# Antibody Fv variants against a bacteriophage protein

The target, a bacteriophage protein: MRTTKATHAVERLKARSGNPQYAAVAMPGGLFYLVDRSGGTAEKRCEPLPLDEFVKFVDEFGPKKPRKVSKLDLAFEAQINKRKG

The starting Fv, with heavy (HC) and light (LC) chains each numbered sequentially: VH: QVQLVQSGAEVKKPGASVKVSCKASGYTFTYYSMHWVRQAPGQGLEWMGRIITLVGVAKYAPRLQDRVTMTRDTSTSTVYMELSSLRSEDTAVYYCARYTFYRGMDYWGQGTTVTVSS VL: DVVMTQSPLSLPVTLGQPASISCKSSQSVVSDPDLTLLHWFQQRPGQSPRRLIYKVSDRSSGVPDRFSGSGSGTDFTLKISRVEAEDVGVYYCMQGTNYPHTFGQGTRLEIK

A model of the two together, with the target as the first chain:
């Protein structure tokens, strides 16, 4: 029984998305799918997947994590702007 | 304006392989799976498989499982379908199609004709 | 594999008259209690397939309301209330519940 890993992945998604209406739905055969209930009906966001594939999917799903802008990136952008400018 | 643009026509000999590309634009590539469907001349549609573009996980029709590979490149929003050990019955138009889990194929590529002849 | 059987395979229709296409599945295509993954596609001559109807009865954007879908369990129907010249082509049903996904053989609609 691996429902805890599935539940934890969805809790991470809820936290990073700010949407508490995501849920994992377990199916026979150890399969899970992701639903979003924020629209008043349960919208399936993936097909039923084995646990490890489901966790991988959920951890990739949702808002992009912003890339932290490094000092090198800022220097590079400034150099590009001088050349074009 | 969702677009799926496929690579050009291919002519192959039996025993060879073919790799067809499908470049997506106009939507967030990783939000939809990509399915492949083929159509032999004068025949109906045959589902070949699909890839979940977000994670790169593929599932194939059992008849083709030993010969088909689907991959994707998220940096170019492109899906690839490779079919090996080609036979004359693989002559068909190959389509990519965007799919949501419960709504079917809403946008289709223009098709890629693959001809297998000796 | 779920076998999808369409009838008729050839459907000549007079312009302006109704048309009806049957699709029967060899087993239930219900995914969840209230979700039936039965879809309909149109392929006009020389074109890629186009989705008409999804989930039995939901029309795709841009599909005229003369197209309607219905059915339950294993028996499904696509209806065209008034056939127009642009409706010429082949119509396919597809089930999305089981792998592999499977299409019906197609129904060729022609104007007689």

All structures and binding effects here were computed rather than measured, and may be mistaken.

## Light-chain loops L1 and L3

The first step, LC S31F in CDR-L1, gave a predicted loss. LC Ser31 had no stable contact with the target, and the phenylalanine variant could not be placed reliably, so contacts did not explain the result. The starting design remained the reference, the best so far and the basis for the next step.

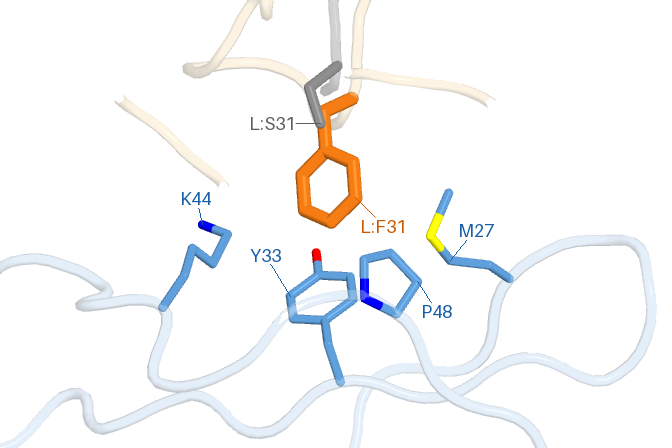
LC S31F is shown with target Met27, Tyr33, Lys44 and Pro48, with the old side chain gray, the new one orange and the target blue. The close-ups each come from a single predicted structure, whose polar contacts are dashed; the text follows the consensus of the predictions, so the two can differ.

LC T97R in CDR-L3 ranked better and became the reference. Neither threonine nor arginine touched the target consistently, although the Fv shifted its position. The longer, positively charged side chain may have acted indirectly, through loop shape or overall charge.

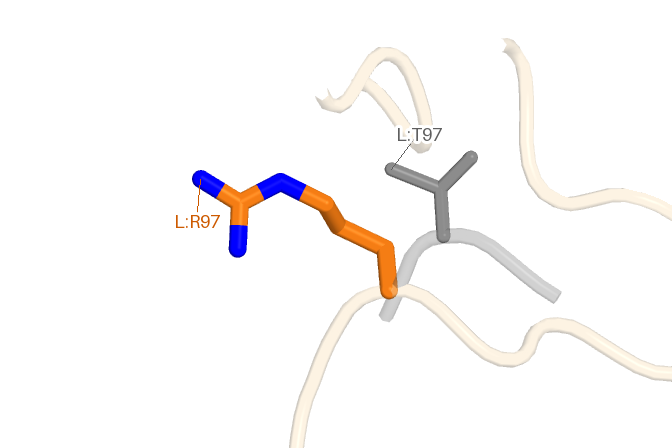
LC T97R is shown with no target residue close enough to draw.

## CDR-H2 and the target helix

The pair HC R50D/L54I brought a large predicted loss and was dropped. HC Arg50 had formed a salt bridge with target Glu47, while HC Leu54 had rested against target Phe57, Glu60 and Phe61. No dependable model of the new complex emerged. An aspartate facing a glutamate could turn attraction into repulsion, and isoleucine branches closer to the backbone than leucine, but the two effects were not separated.

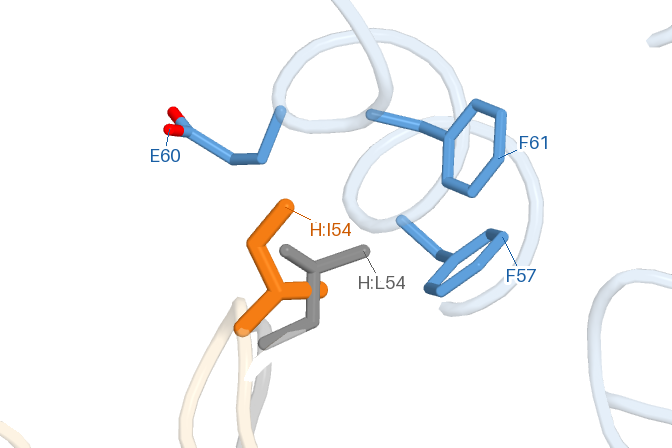
HC L54I is shown with target Phe57, Glu60 and Phe61.

HC V55I ranked far better and was carried forward. Like valine, isoleucine made a backbone hydrogen bond to target Lys56 and lay against target Lys56, Phe57 and Glu60. With the partners unchanged, its extra carbon probably improved the fit against the aromatic ring and the nonpolar stems of the charged side chains.

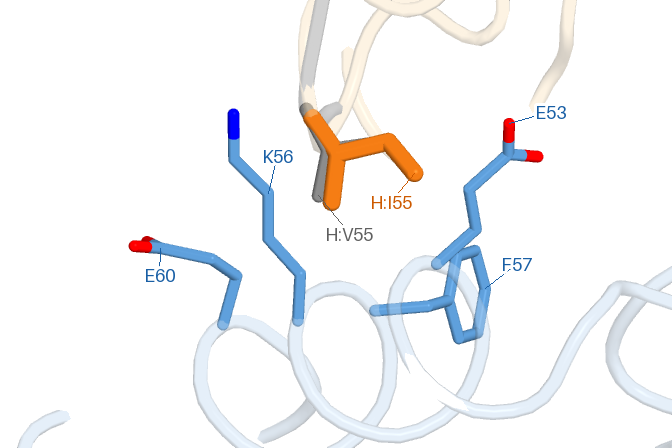
HC V55I is shown with target Glu53, Lys56, Phe57 and Glu60.

With HC I52A, the design ranked far worse, and the reference kept its isoleucine. That side chain had nestled against target Leu49 and Phe57, whereas the alanine variant had no well-defined placement. A lone methyl group was probably too short to cover this hydrophobic patch.

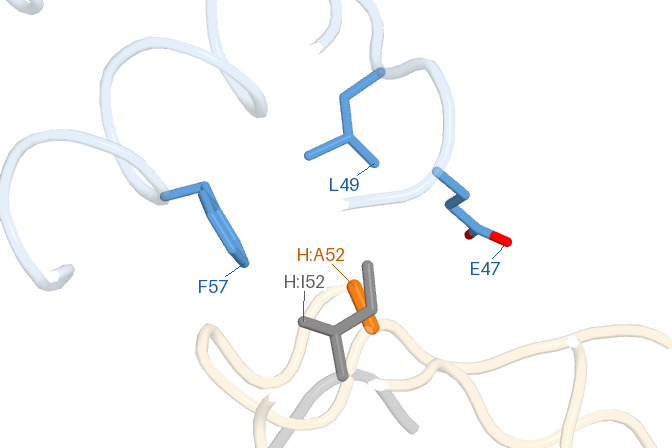
HC I52A is shown with target Glu47, Leu49 and Phe57.

## The light chain around target Lys44 and Glu47

LC H101P in CDR-L3 produced a predicted loss and was not kept. Neither residue held a steady contact with the target, but the Fv moved and LC Tyr99 lost its hydrogen bond to target Glu47. Proline restricts the backbone, so it may have bent the loop that presented this tyrosine.

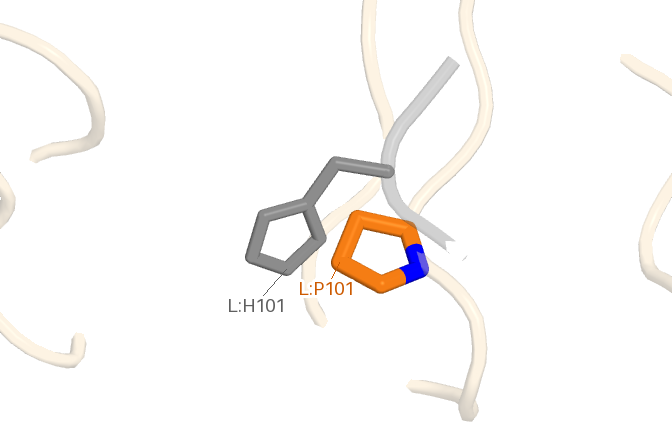
LC H101P is shown with no target residue within drawing distance.

The replacement LC D32S left the ranking essentially unchanged, so aspartate stayed. In the reference, LC Asp32 formed a salt bridge with target Lys44. Serine made no lasting contact, and the Fv settled differently. The salt bridge therefore appeared dispensable in this background, at least when a small polar residue took its place.

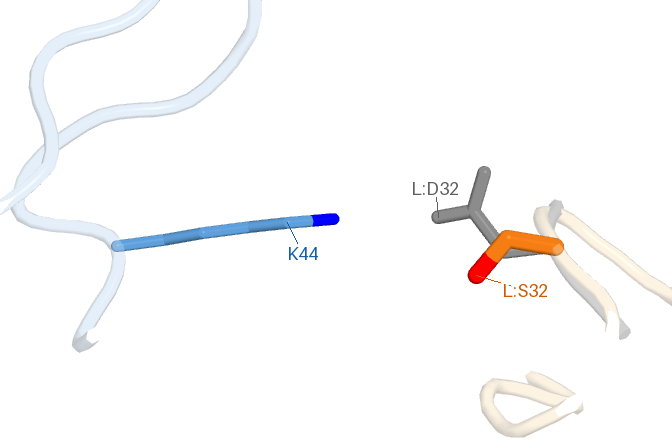
LC D32S is shown with target Lys44.

LC S31F was then tried again, and it ranked better and entered the reference. Where serine had made no stable contact, phenylalanine lay against target Met27, Tyr33, Lys44 and Pro48, a largely nonpolar surface suited to an aromatic ring. LC Leu35 also gained contact with target Lys44. The same replacement had ranked worse before LC T97R and HC V55I were present, so one or both may have positioned the Fv to use it.

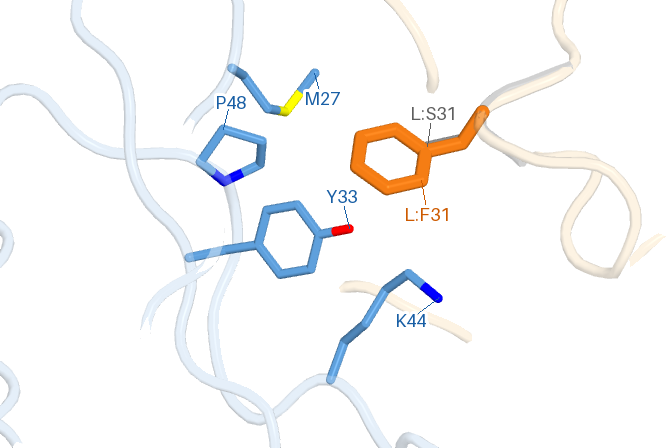
LC S31F is shown with target Met27, Tyr33, Lys44 and Pro48, with the old binder laid onto the new pose.

## Heavy-chain loops H2 and H3

HC I55K led to a large predicted loss, and the reference stood. Isoleucine had covered target Lys56, Phe57 and Glu60, with a backbone hydrogen bond to Lys56, but the lysine complex could not be modelled with confidence. Despite the nearby glutamate, this site seemed to favor compact hydrophobic bulk. A positive charge beside target Lys56 may have added to the cost.

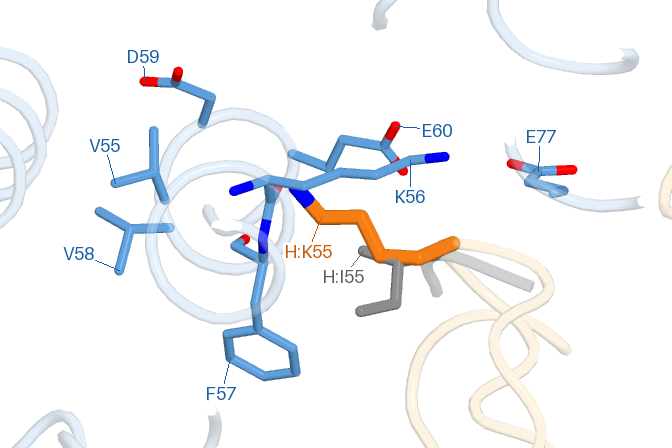
HC I55K is shown laid onto the earlier design's pose, with target residues including Lys56, Phe57 and Glu60.

Together, HC A58R/Y102Q gave a predicted gain, and both were carried forward. HC position 58 in CDR-H2 had no steady target contact before or after. In CDR-H3, HC Tyr102 had leaned on target Glu43 and Lys44 and hydrogen-bonded to the Lys44 backbone. Glutamine preserved the Lys44 interactions and formed a hydrogen bond to Glu43, while HC Arg103 gained a salt bridge to that same glutamate. This polar network was a plausible source of the gain, though the step isolated neither replacement.

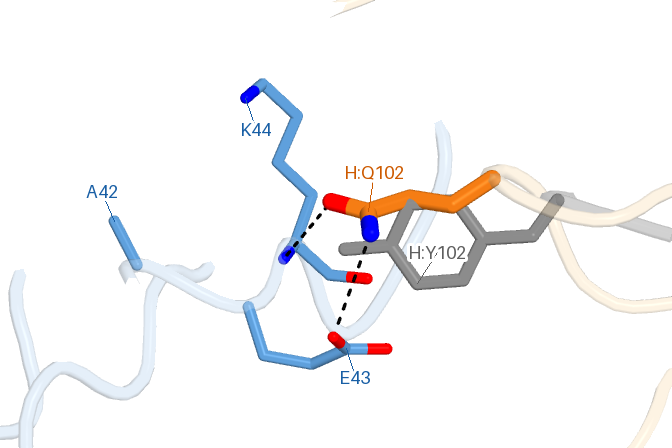
HC Y102Q is shown with target Ala42, Glu43 and Lys44.

HC I52P/L54I ranked far worse and was discarded. Proline lost the contact that HC Ile52 had with target Phe57, and HC Ile54 reached only target Glu60, giving up Phe57 and Phe61. As the Fv shifted, HC Ile55 came away from target Glu53, Lys56 and Phe57. New hydrogen bonds, from HC Thr30 to target Gly62 and from the HC Tyr31 backbone to target Arg45, evidently did not compensate. Uncovering target Phe57 was the likely problem, but either replacement could have caused it.

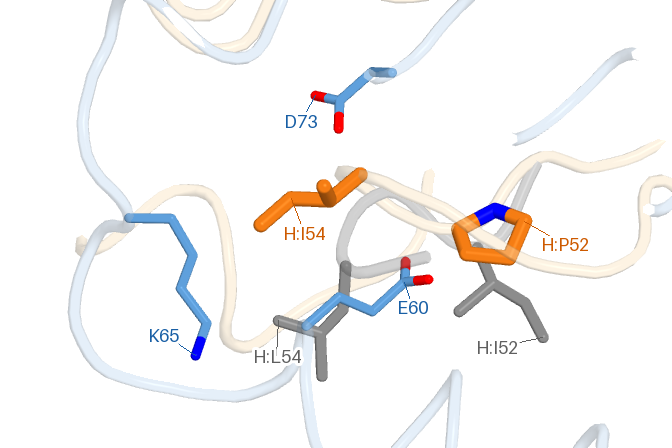
HC I52P/L54I is shown with target Glu60, Lys65 and Asp73, with the old binder laid onto the new pose.

## The light chain beside target Tyr33 and Lys44

For LC D32I, the result was a predicted loss, and aspartate was retained. The salt bridge to target Lys44 gave way to glancing contact with target Tyr33 and Lys44. LC Phe31 also lost its contact with that lysine, HC Gln102 its hydrogen bond to the lysine's backbone, and HC Ile55 its contact with target Glu53. A branched hydrophobic residue seemed to unsettle the neighboring interactions.

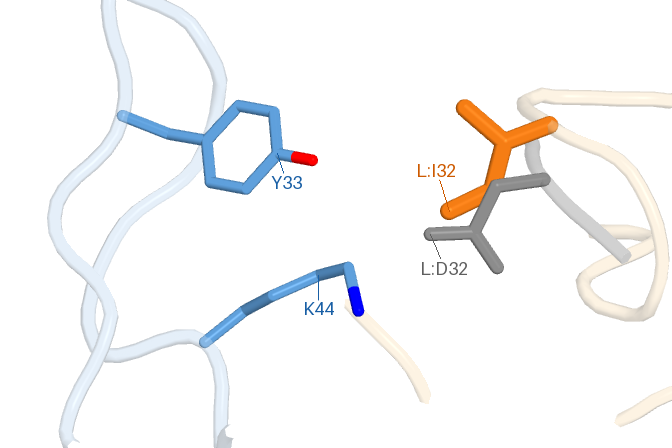
LC D32I is shown with target Tyr33 and Lys44.

LC D32N/Y99F ranked worse, leaving the reference in place. Asparagine, similar in size to aspartate but neutral, only grazed target Tyr33 and Lys44 and could not form the salt bridge. LC Phe99 still rested on target Glu47 but lacked the hydroxyl for tyrosine's hydrogen bond. HC Ile55 again lost touch with target Glu53. Either missing polar interaction, or both, could have accounted for the loss.

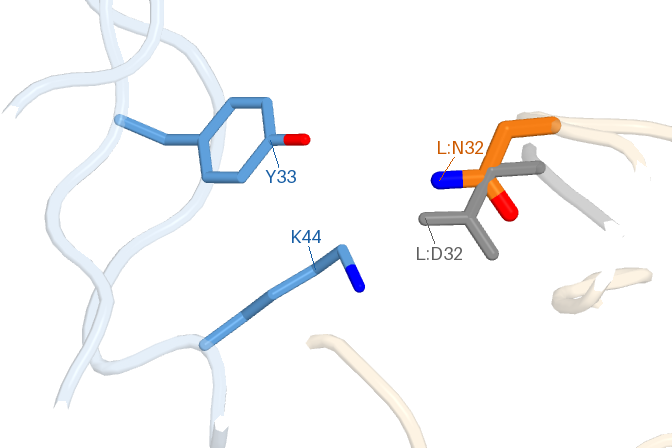
LC D32N is shown with target Tyr33 and Lys44.

LC D32Y caused a large predicted loss and was set aside. Tyrosine reached target Met27 and replaced the salt bridge to target Lys44 with a hydrogen bond. The Fv moved, bringing HC Tyr31 against target Phe61, but HC Gln102 lost its hydrogen bonds to target Glu43 and the Lys44 backbone, and HC Ile55 left target Glu53. Accommodating the large ring apparently cost more elsewhere than it returned locally.

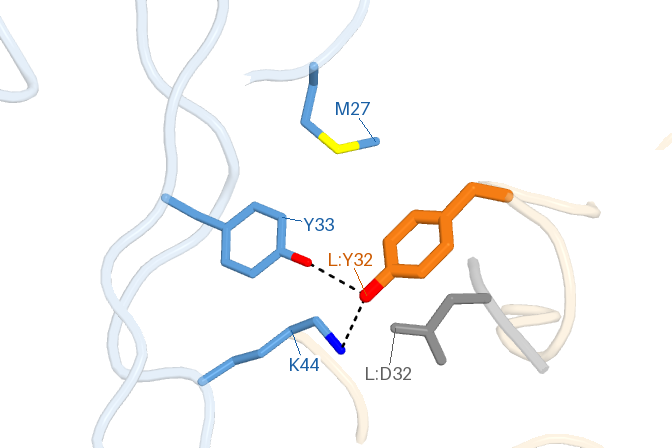
LC D32Y is shown with target Met27, Tyr33 and Lys44.

## The edge of CDR-H2

HC R58S ranked about level with the reference, which kept its arginine. Neither side chain engaged the target steadily, and HC Ile55 lost its contact with target Glu53 at no evident cost. Arginine thus seemed unnecessary here, pointing to HC Y102Q as the likelier source of the earlier paired gain.

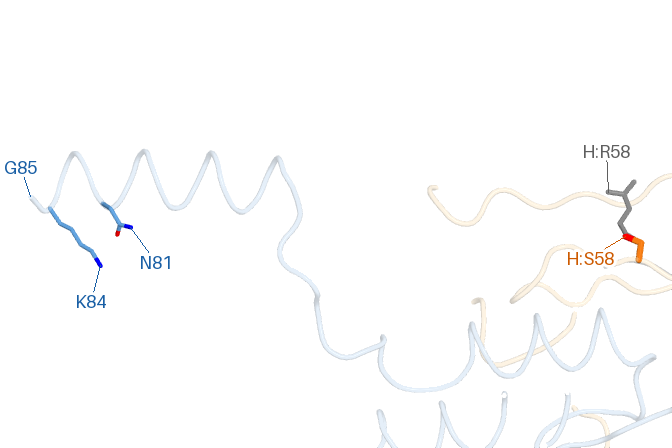
HC R58S is shown with target Asn81, Lys84 and Gly85.

## The whole interface

The best design combined HC V55I/A58R/Y102Q with LC S31F/T97R and ranked far better than the start in predicted binding.

Its sequence: VH: QVQLVQSGAEVKKPGASVKVSCKASGYTFTYYSMHWVRQAPGQGLEWMGRIITLIGVRKYAPRLQDRVTMTRDTSTSTVYMELSSLRSEDTAVYYCARYTFQRGMDYWGQGTTVTVSS VL: DVVMTQSPLSLPVTLGQPASISCKSSQSVVFDPDLTLLHWFQQRPGQSPRRLIYKVSDRSSGVPDRFSGSGSGTDFTLKISRVEAEDVGVYYCMQGRNYPHTFGQGTRLEIK

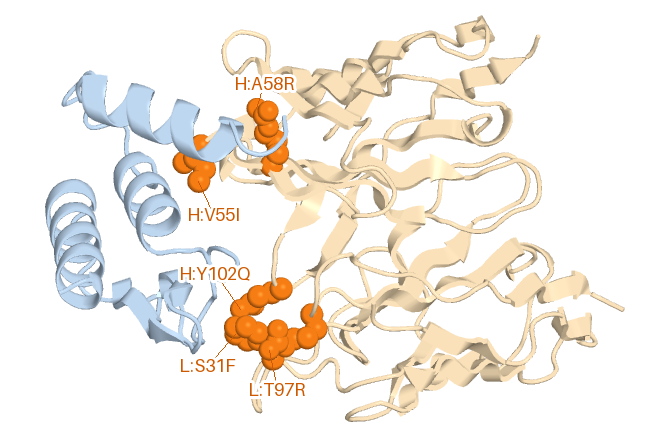
The final complex is shown with the target pale blue, the binder pale orange and the side chains that differ from the start as orange spheres.

The predictions favored aliphatic side chains around target Phe57, supplied by HC Ile52, Leu54 and Ile55, with HC Val57 against target Glu53. Along the adjoining target loop, the best design placed HC Phe101 against Lys44, Cys46, Glu47 and Pro48 and gave the charged residues polar partners: HC Arg50 and LC Tyr99 for target Glu47, HC Gln102 and Arg103 for target Glu43, and LC Asp32 for target Lys44. LC Arg97 was favored without a direct contact. An aromatic ring at LC position 31 suited the patch around target Met27 and Tyr33, but only in the later background.

The predictions disfavored alanine at HC position 52, lysine at HC position 55, proline at LC position 101, and bulky residues at LC position 32, where serine had been tolerated before LC Phe31 arrived. Charge reversal at HC Arg50, proline at HC position 52, isoleucine at HC position 54 and removal of the LC Tyr99 hydroxyl also warranted caution, although each was seen only as part of a pair.